# Mutating a minibinder against a phage protein

The target was a phage protein.

Target sequence: MVNIKIVRGYYLTGLGQEPLAYYFKITEDFPEFRTIKAGDVALTFYQNGEAITSIPALIRVDGVIELEKQVLEFLKSEKKDHFPMLPLVGVYEHFDPLRFNTMMTVFEGLKAEIKCLAKVNYVQGDLFEFIQGGEG

Starting binder sequence: SNELIDIARSKLKKLEDELESLSKEELEQFADKAIAVLKFAKQVLAFLGGEEEDEEEEEEFIEEIKKAFKKIIEYMKKNNPEALEKFEDKLDKL

This is the structural model for those sequences.
């Protein structure tokens, strides 16, 4: 029995997900090793093609590759490419996609508010910046 | 009491503690640190999106982010408007 599974998933973004699938490697010490399935949301870290980061990130699981022959082909490709598949930390059991989208909309609102603060002039500052911030 | 919120609060506090000791030149590098903390906060909010019982703590956390960045923006605006522009450019990409 192979004690490794390969998980295919997509990084979640604000109102959707990134279009490129990524592959992750899990072992029996992963808490949901036995139960992880398509549709699950899992915790991992952001990456790009050249770097791995410590920034936590969520993926939506699209598939789980368990057949020994298929798993071995992924491990062979990993070794050939010299770029390790990231692990998963855990399944986010109580993930609510509507709340996730709401929270990402809240974050977009925070961004907008922070940008607005950058435009606001201080009372002792330039009065013309105040006029430009409003209709006038 | 969420562990991720506590970590984010610590990062926000470190930004605030550093802020008033920074020279004009140091504020340019500080913009990168501030963006990194905002990126971390974004991911904490993403994780909180699955927990309805955390609604009060979520609102408190959001207000803490606003308060911290209000101080940061006001300080940068007074002391290095060019660093603020760099911050704004990076914020657009976030």
């Amino acid at each position: 029995m192979v004690n490794i599974k390969i998980v295919r998933g997509y990084y979640l973004t604000g109102l959707g997900q990134e279009p490129l699938a990524y592959y992750f490697k899990i072992t029996e010490d992963f808490p949901e090793f036995r139960t992880i399935k398509a549709g699950d949301v899992a915790l991992t870290f952001y990456q790009n093609g050249e770097a791995i980061t410590s920034i936590p990130a969520l993926i939506r699981v699209d598939g789980v590759i368990e057949l020994e022959k298929q798993v071995l082909e992924f491990l062979k490709s990993e070794k050939k490419d010299h770029f390790p598949m990231l692990p998963l930390v855990g399944v986010y059991e109580h993930f609510d996609p509507l709340r996730f989208n709401t929270m990402m909309t809240v974050f977009e609102g925070l961004k907008a508010e922070i940008k607005c603060l950058a435009k606001v002039n201080y009372v002792q500052g330039d009065l013309f910046e105040f006029i430009q911030g409003g209709e006038g | 009491s969420n562990e991720l919120i506590d970590i984010a609060r610590s990062k926000l506090k470190k930004l605030e503690d550093e802020l008033e000791s920074l020279s004009k030149e140091e504020l340019e590098q500080f913009a990168d640190k501030a963006i990194a903390v905002l990126k971390f906060a974004k991911q904490v909010l993403a994780f909180l999106g699955g927990e309805e019982e955390d609604e009060e703590e979520e609102e408190e956390f959001i207000e803490e982010i606003k308060k911290a960045f209000k101080k940061i923006i006001e300080y940068m605006k007074k002391n290095n408007p060019e660093a603020l522009e760099k911050f704004e450019d990076k914020l657009d990409k976030l």

However plausible, the structures and binding effects described here were computed, not measured.

## 1. A36H

Binder Ala36, in helix 2, had no steady contact with the target. Carrying A36H, the binder was predicted to bind more strongly than the starting design.

His36 packed against target Ile55, and binder Leu38 gained contact with target Phe107. The ring probably covered hydrophobic surface that a methyl group could not reach. This candidate became the running best.

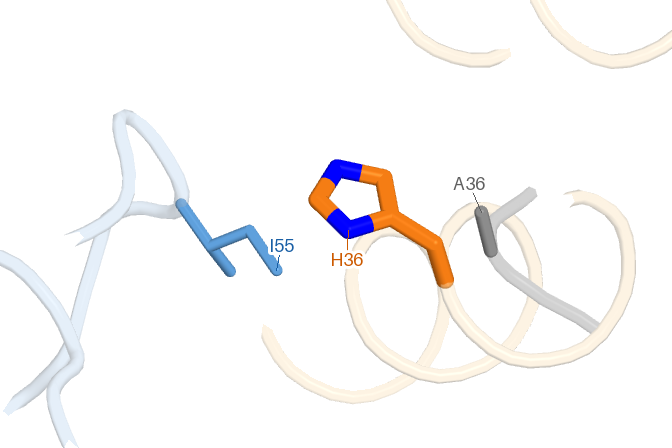
A36H beside target Ile55, with the old side chain in gray, the new one in orange and the target in blue. Each close-up shows one of several predicted models, with close polar atoms joined by dashes; the text goes by what most predictions agree on, which may be fewer bonds.

## 2. A46Y/G49K/L91Y

In the binder, Ala46 (helix 2) rested on target Phe100 and Met104, loop Gly49 grazed target Asp96, Arg99, Phe100 and Met103, and Leu91 (helix 4) lay against target Lys111, Ile114 and Lys115. The expectation was that these mutations greatly weakened binding.

No reliable bound arrangement emerged, so there were no new contacts to interpret. Crowding by larger side chains was one possible cause. The set was dropped.

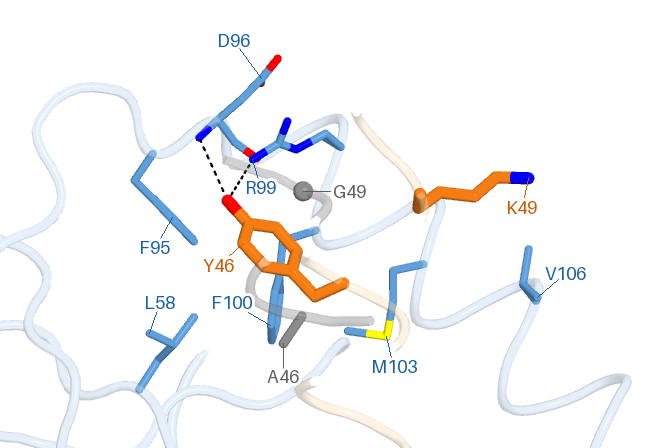
A46Y and G49K with target Asp96, Arg99, Phe100 and Met103.

## 3. A46G/E51K/E88L

Binder Ala46 touched target Phe100 and Met104, loop Glu51 brushed target Tyr92 and Arg99, and Glu88 in helix 4 met target Ala118. As modelled, the combination was a gain for binding.

Gly46 made only faint contact. Lys51 packed against target Tyr92 and formed a backbone hydrogen bond to it, Leu88 covered target Lys115 and Ala118, and binder Gln43 reached target Tyr46. Relieved crowding or added nonpolar packing may have helped, but no mutation could be credited alone. All three were kept.

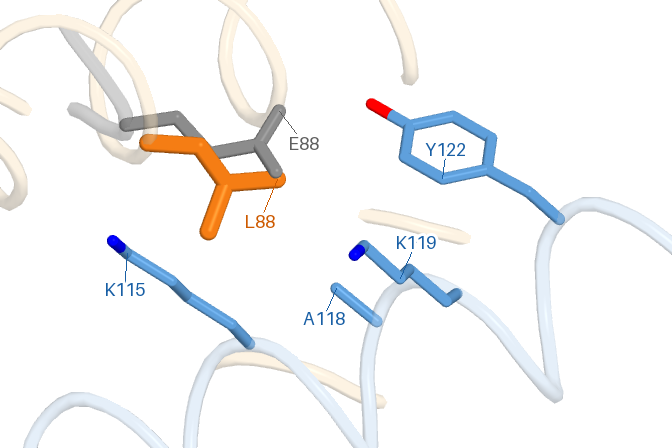
E88L with target Lys115, Ala118, Lys119 and Tyr122.

## 4. F47Y

Binder Phe47, in helix 2, lay against target Leu43 and Tyr92, with a backbone hydrogen bond to the latter. Against the running best, F47Y was computed to bind far more strongly.

Tyr47 contacted target Val41, Tyr92, Glu93 and Phe95 and hydrogen-bonded to the Glu93 backbone. The binder shifted, bringing in helix 1: Glu3 hydrogen-bonded to target Tyr92, and Leu4 met target Leu58 and Tyr92. Binder Lys39 left target Ile55, and Gln43 left target Tyr46 and Pro56. The added hydroxyl probably anchored this new arrangement while the ring preserved aromatic packing. F47Y was carried forward.

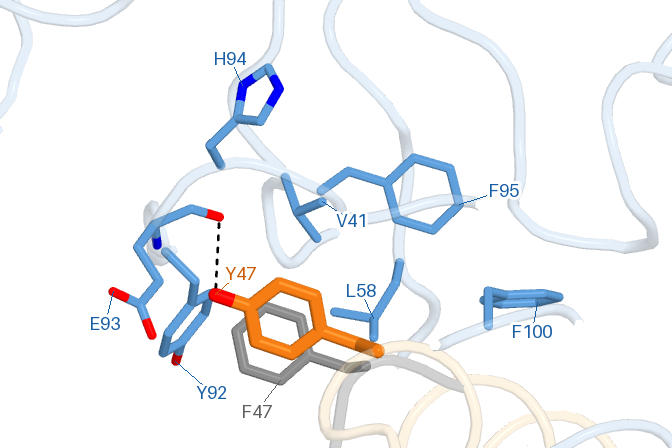
F47Y with target Val41, Tyr92, Glu93 and Phe95, the old binder superimposed on the new pose.

## 5. K39N

Binder Lys39, in helix 2, leaned on target Tyr46. With K39N, the predicted interaction was weaker than that of the running best.

Asn39 touched target Ile55 instead, while binder Val37 lost that residue and Gln43 lost target Ala57. A short amide was probably a poor substitute for lysine's long hydrocarbon stem beside an aromatic ring. Lys39 stayed.

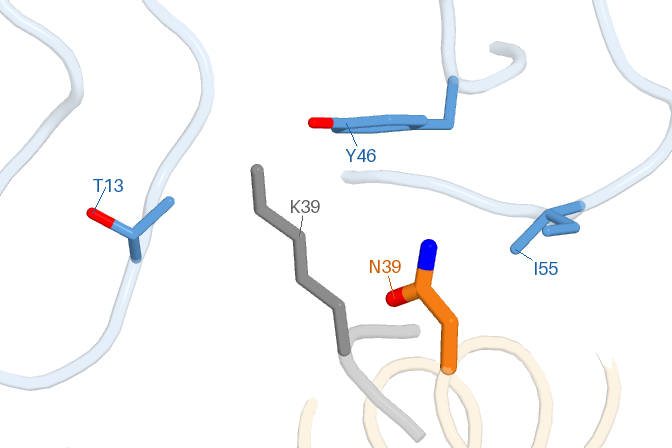
K39N with target Thr13, Tyr46 and Ile55.

## 6. E3M

Binder Glu3, in helix 1, both packed against and hydrogen-bonded to target Tyr92. The prediction was that E3M weakened binding.

Met3 found no steady partner, and the binder moved. Leu4 traded target Leu58 and Tyr92 for Pro56, which binder Lys11 released, while Lys39 and Phe40 met target Ile55. Losing the hydrogen bond may have unmoored helix 1. The mutation was not kept.

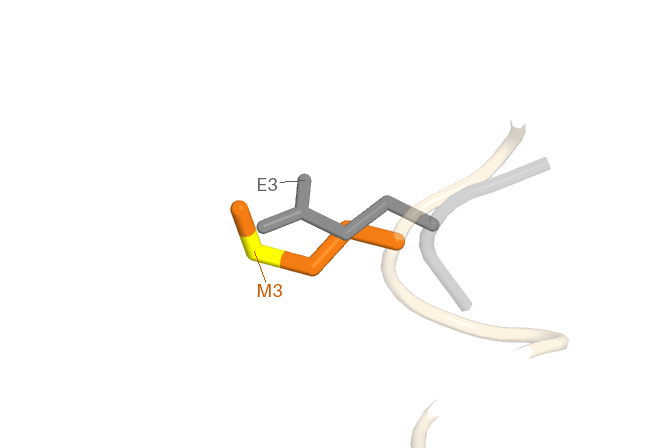
E3M, with the old binder superimposed on the new pose and no target residue near enough to draw.

## 7. Q43H

Binder Gln43, in helix 2, sat against target Leu12, Ala57 and Leu58 and hydrogen-bonded to the backbones of both leucines. In the model, Q43H amounted to a loss for binding.

His43 contacted target Tyr46, Ile55 and Pro56, bonding to the proline's backbone. The binder shifted, and its Glu3 and Leu4 lost their hold around target Tyr92. A rigid ring probably could not reproduce the flexible amide's bridge between two stretches of backbone. Gln43 was retained.

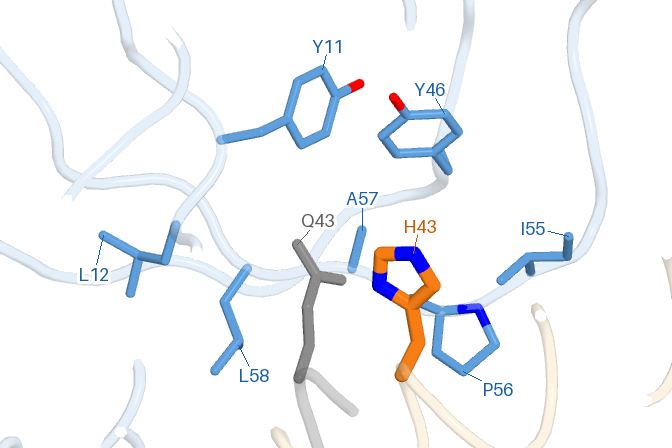
Q43H with target Leu12, Tyr46, Ile55, Pro56 and Leu58.

## 8. G46L/G49P/G50S

Binder Gly46 and the loop residues Gly49 and Gly50 all skimmed target Arg99 and Met103, with Gly46 also near target Phe100 and Met104. Relative to the running best, this candidate's predicted binding was much weaker.

Leu46 pressed against target Phe100, Met103 and Met104, Pro49 made little contact, and Ser50 met target Arg99. The binder moved, again breaking the Glu3 and Leu4 contacts with target Tyr92. Added bulk or a stiffer loop could have been responsible. The glycines stayed.

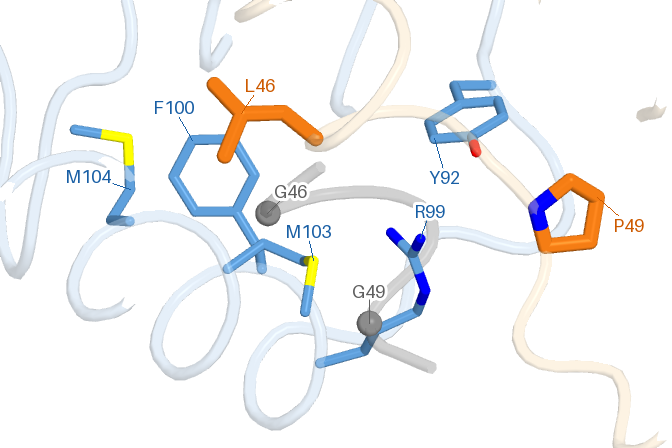
G46L and G49P with target Tyr92, Arg99, Phe100, Met103 and Met104.

## 9. K11E/L45I/E58Q

Binder Lys11 (helix 1) touched target Pro56 and hydrogen-bonded to the target Ser54 backbone, Leu45 (helix 2) rested on target Met103, and Glu58 (helix 3) had no steady partner. Carrying these mutations, the binder formed a stronger modelled interaction than the running best.

Glu11 still touched target Pro56, now joined by binder Ile7. Ile45 kept target Met103, and Gln58 remained free. These small contact changes did not clearly explain the gain. The candidate became the running best.

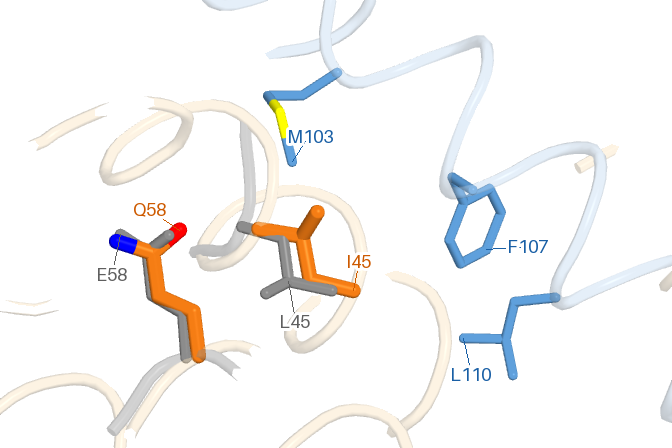
L45I and E58Q with target Met103, Phe107 and Leu110.

## 10. K42L

Binder Lys42, in helix 2, stretched across target Met104 and Phe107. K42L was predicted to weaken binding sharply.

Leu42 kept only target Phe107. Elsewhere, binder Leu4, Leu38 and Ile65 lost target Leu58, Phe107 and Leu110, respectively. Although the patch was hydrophobic, it seemed to need lysine's unbranched reach, or perhaps its charge. Lys42 was retained.

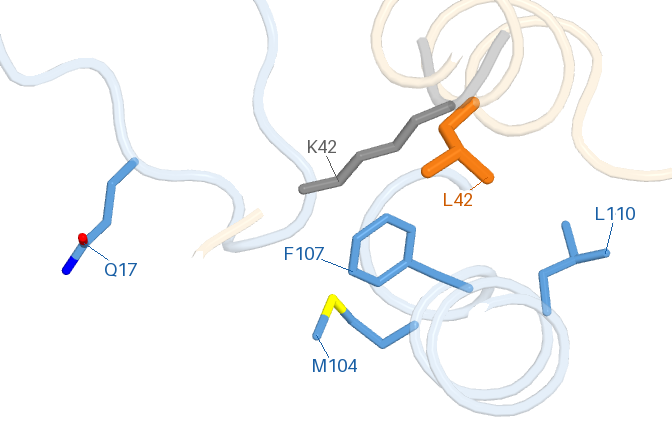
K42L with target Gln17, Met104, Phe107 and Leu110.

## 11. K42H/Y47W/K70M

Binder Lys42 lay on target Met104 and Phe107, and Lys70 in helix 3 on target Leu117. Tyr47 contacted target Val41, Tyr92 and Glu93, bonding to the Glu93 backbone. As computed, the set was a large loss for binding.

His42 and Met70 kept the old partners, but Trp47 bonded to the target His94 backbone instead. Binder Ile73 lost target Leu117, and Leu91 and Asp92 lost backbone hydrogen bonds to target Lys111. Given K42L, removing Lys42 was a likely contributor, though the bulkier tryptophan could also have hurt. Nothing was kept.

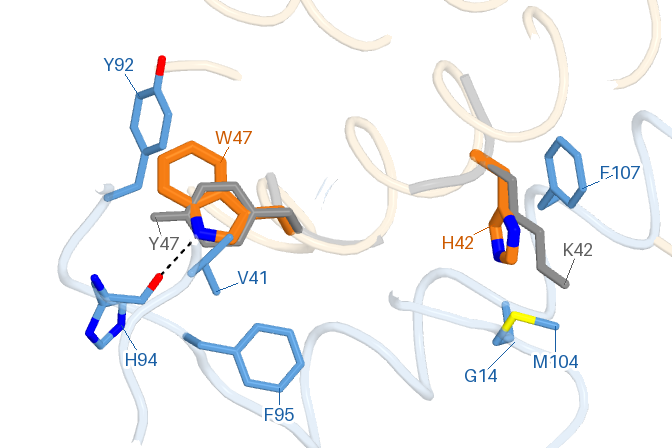
Y47W and K42H with target Val41, Tyr92, His94, Met104 and Phe107.

## 12. L91Y

Binder Leu91 nestled against target Lys111, Ile114 and Lys115, with a backbone hydrogen bond to Lys111. Set beside the running best, L91Y was about equivalent in predicted binding.

Tyr91 added a hydrogen bond to the target Lys111 backbone but gave up target Ile114, as did binder Leu38 and Ile73. Binder Ile62 and Lys66 picked up packing along the same target helix, so gains and losses apparently cancelled. Leu91 stayed.

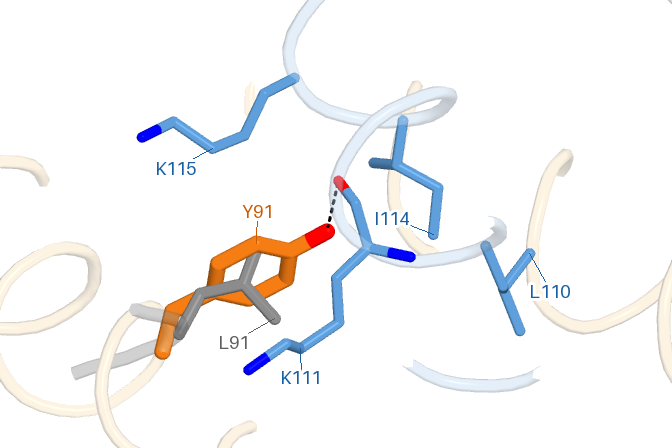
L91Y with target Leu110, Lys111, Ile114 and Lys115.

## 13. G46D

Binder Gly46 lay just within reach of target Arg99, Phe100, Met103 and Met104. With G46D, the computed interaction was far weaker than that of the running best.

Asp46 made only glancing contacts. Binder Lys42 lost target Met104, and Ile45 slid from target Met103 to Val106. A carboxylate was probably costly to bury in this nonpolar spot, and the earlier tyrosine and leucine candidates were also consistent with a lack of room. Gly46 was retained.

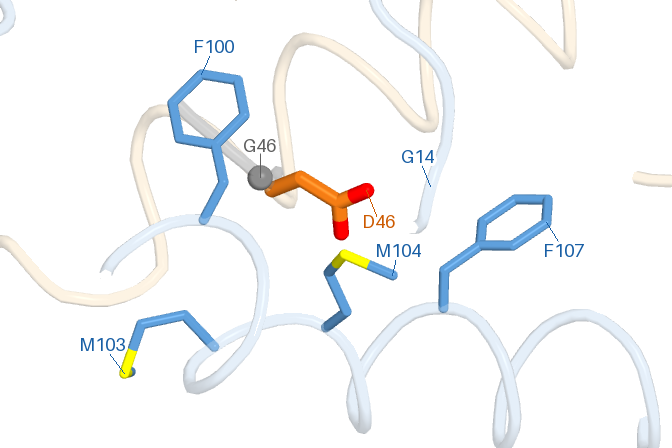
G46D with target Gly14, Phe100, Met103, Met104 and Phe107.

## 14. K66I/L91Y/D92E

Binder Lys66 (helix 3) touched target Leu110 and formed a salt bridge with target Glu113. Leu91 covered target Lys111, Ile114 and Lys115, while Asp92 paired with target Lys115; both made backbone hydrogen bonds to target Lys111. Together, the mutations were expected to weaken binding.

Ile66 kept the packing but not the salt bridge. Tyr91 bonded to the target Lys111 backbone, and Glu92 kept its salt bridge but lost its backbone bond. Since L91Y alone had been neutral, suspicion fell on the other two mutations. The set was dropped.

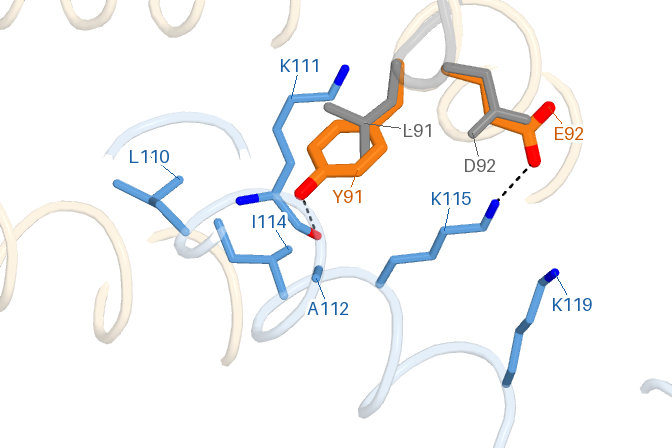
L91Y and D92E with target Lys111, Ile114 and Lys115.

## 15. F69L

Binder Phe69, in helix 3, rested on target Ile114. By the prediction, F69L was a loss for binding.

Leu69 still reached that residue, but binder Leu38 lost target Phe107 and Ile114, and Ile73 lost target Leu117. The larger ring probably braced neighbouring side chains against the target helix. Phe69 stayed.

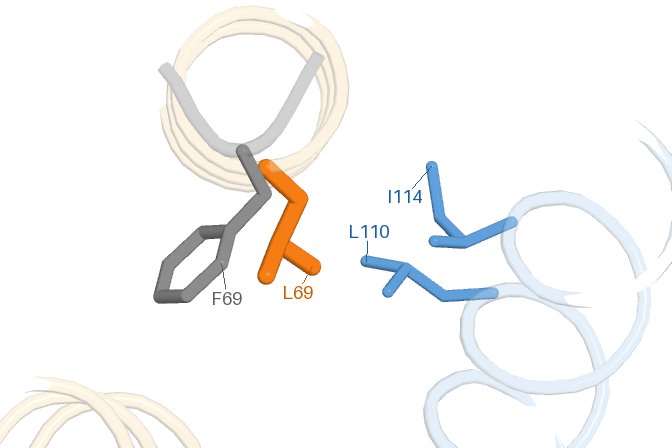
F69L with target Leu110 and Ile114.

## 16. K33E/K51R/K70A

Binder Lys33 (helix 2) grazed target Ile55, Lys51 by now formed a salt bridge with target Glu93, and Lys70 lay on target Leu117. Compared with the running best, modelled binding was about the same.

Each new residue only brushed its predecessor's partner. Neither the salt bridge nor the Lys70 packing therefore seemed important, although offsetting effects were possible. The running best was unchanged.

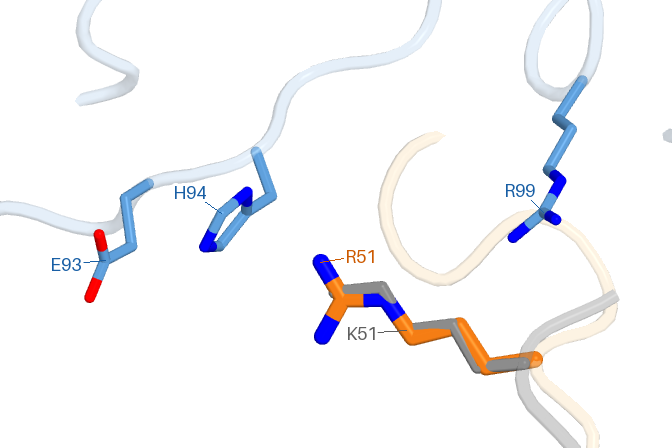
K51R with target Glu93, His94 and Arg99.

## 17. E3T/L4V/E11L

In binder helix 1, Glu3 hydrogen-bonded to target Tyr92, Leu4 touched target Leu58 and Tyr92, and Glu11 met target Pro56. Carrying these mutations, the binder was predicted to hold the target more weakly than the running best did.

Thr3 scarcely reached target Tyr92, Val4 lost target Leu58, and Leu11 stayed on target Pro56, which binder Ile7 left. The shorter residues at positions 3 and 4 probably spanned the gap less well, though neither was isolated. None was kept.

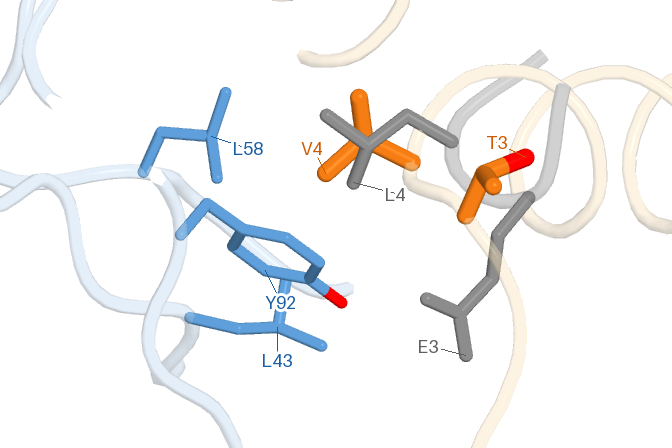
L4V and E3T with target Leu43, Leu58 and Tyr92.

## 18. K51D

Binder loop residue Lys51 paired with target Glu93. The expectation was that K51D left binding essentially unchanged.

Asp51 lost the salt bridge and only skimmed target Arg99. Tolerance of a charge reversal suggested that the pair contributed little, as is common for salt bridges exposed to water. Lys51 remained.

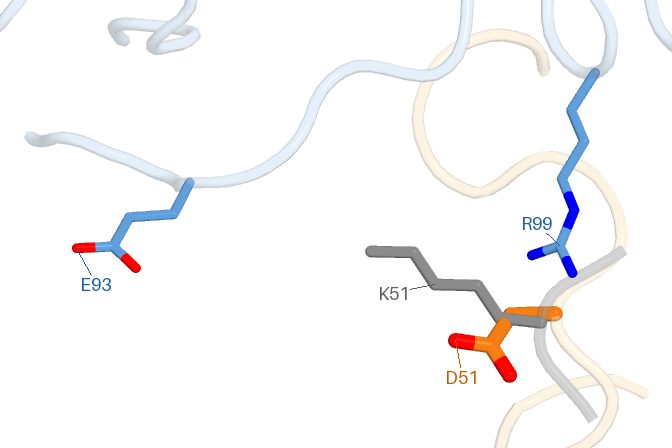
K51D with target Glu93 and Arg99.

## 19. E3L/K33R/K42E

Binder Glu3 bonded to target Tyr92, Lys33 lightly touched target Ile55, and Lys42 spanned target Met104 and Phe107. As modelled, this set was a major loss for binding.

Leu3 lost the hydrogen bond, Arg33 settled on target Ile55, and Glu42 kept both partners. Binder Leu91 and Asp92 lost their backbone bonds to target Lys111. Earlier single mutations made positions 3 and 42 both plausible causes. The candidate was dropped.

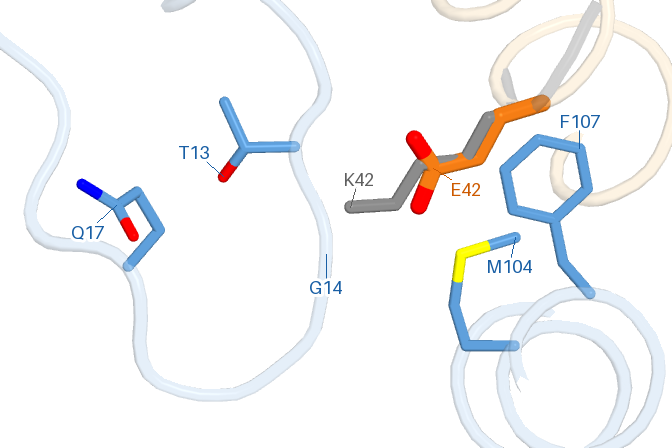
K42E with target Thr13, Gly14, Gln17, Met104 and Phe107.

## The overall best design

Candidate 9 was the overall best, with predicted binding far stronger than at the start. It carried K11E/A36H/L45I/A46G/F47Y/E51K/E58Q/E88L.

Final binder sequence: SNELIDIARSELKKLEDELESLSKEELEQFADKAIHVLKFAKQVIGYLGGKEEDEEEQEEFIEEIKKAFKKIIEYMKKNNPEALEKFLDKLDKL

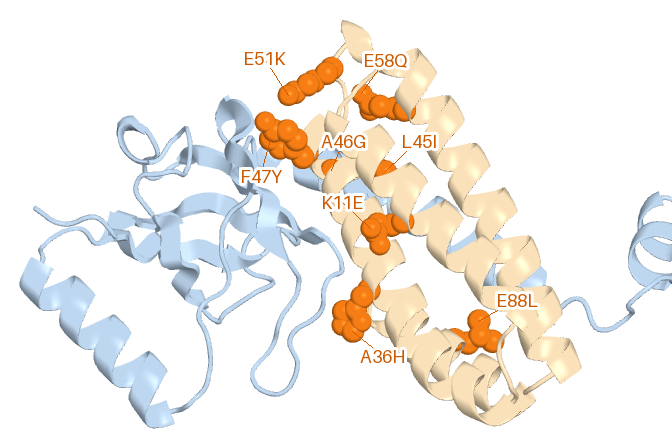
The final complex, with the target in pale blue, the binder in pale orange and side chains that differ from the start as orange spheres.

## What the target wanted from a binder

The predictions favored an interface centred on binder helix 2. Tyr47 and Gln43 supplied a hydroxyl and an amide for bonding to target backbone, His36 placed a ring on target Tyr46 and Ile55, and long lysines suited positions 39 and 42. Position 46 fared best as glycine, facing target Phe100, Met103 and Met104.

On one flank, the predictions favored a hydrogen-bonding Glu3 and a hydrophobic Leu4 against target Tyr92. On the other, they favored aromatic Phe69 within a nonpolar group (binder Leu38, Ile73, Leu88 and Leu91) along the target helix bearing Ile114. The salt bridge from binder Lys66 may also have helped.

The changes to avoid were replacing Lys42 and adding bulk or charge at binder position 46: every candidate that did either showed a large predicted loss. Giving up the hydrogen bonds of Glu3 or Gln43, or shrinking Lys39 or Phe69, was also disfavored. Binder position 51 tolerated either charge, and position 91 accepted leucine or tyrosine.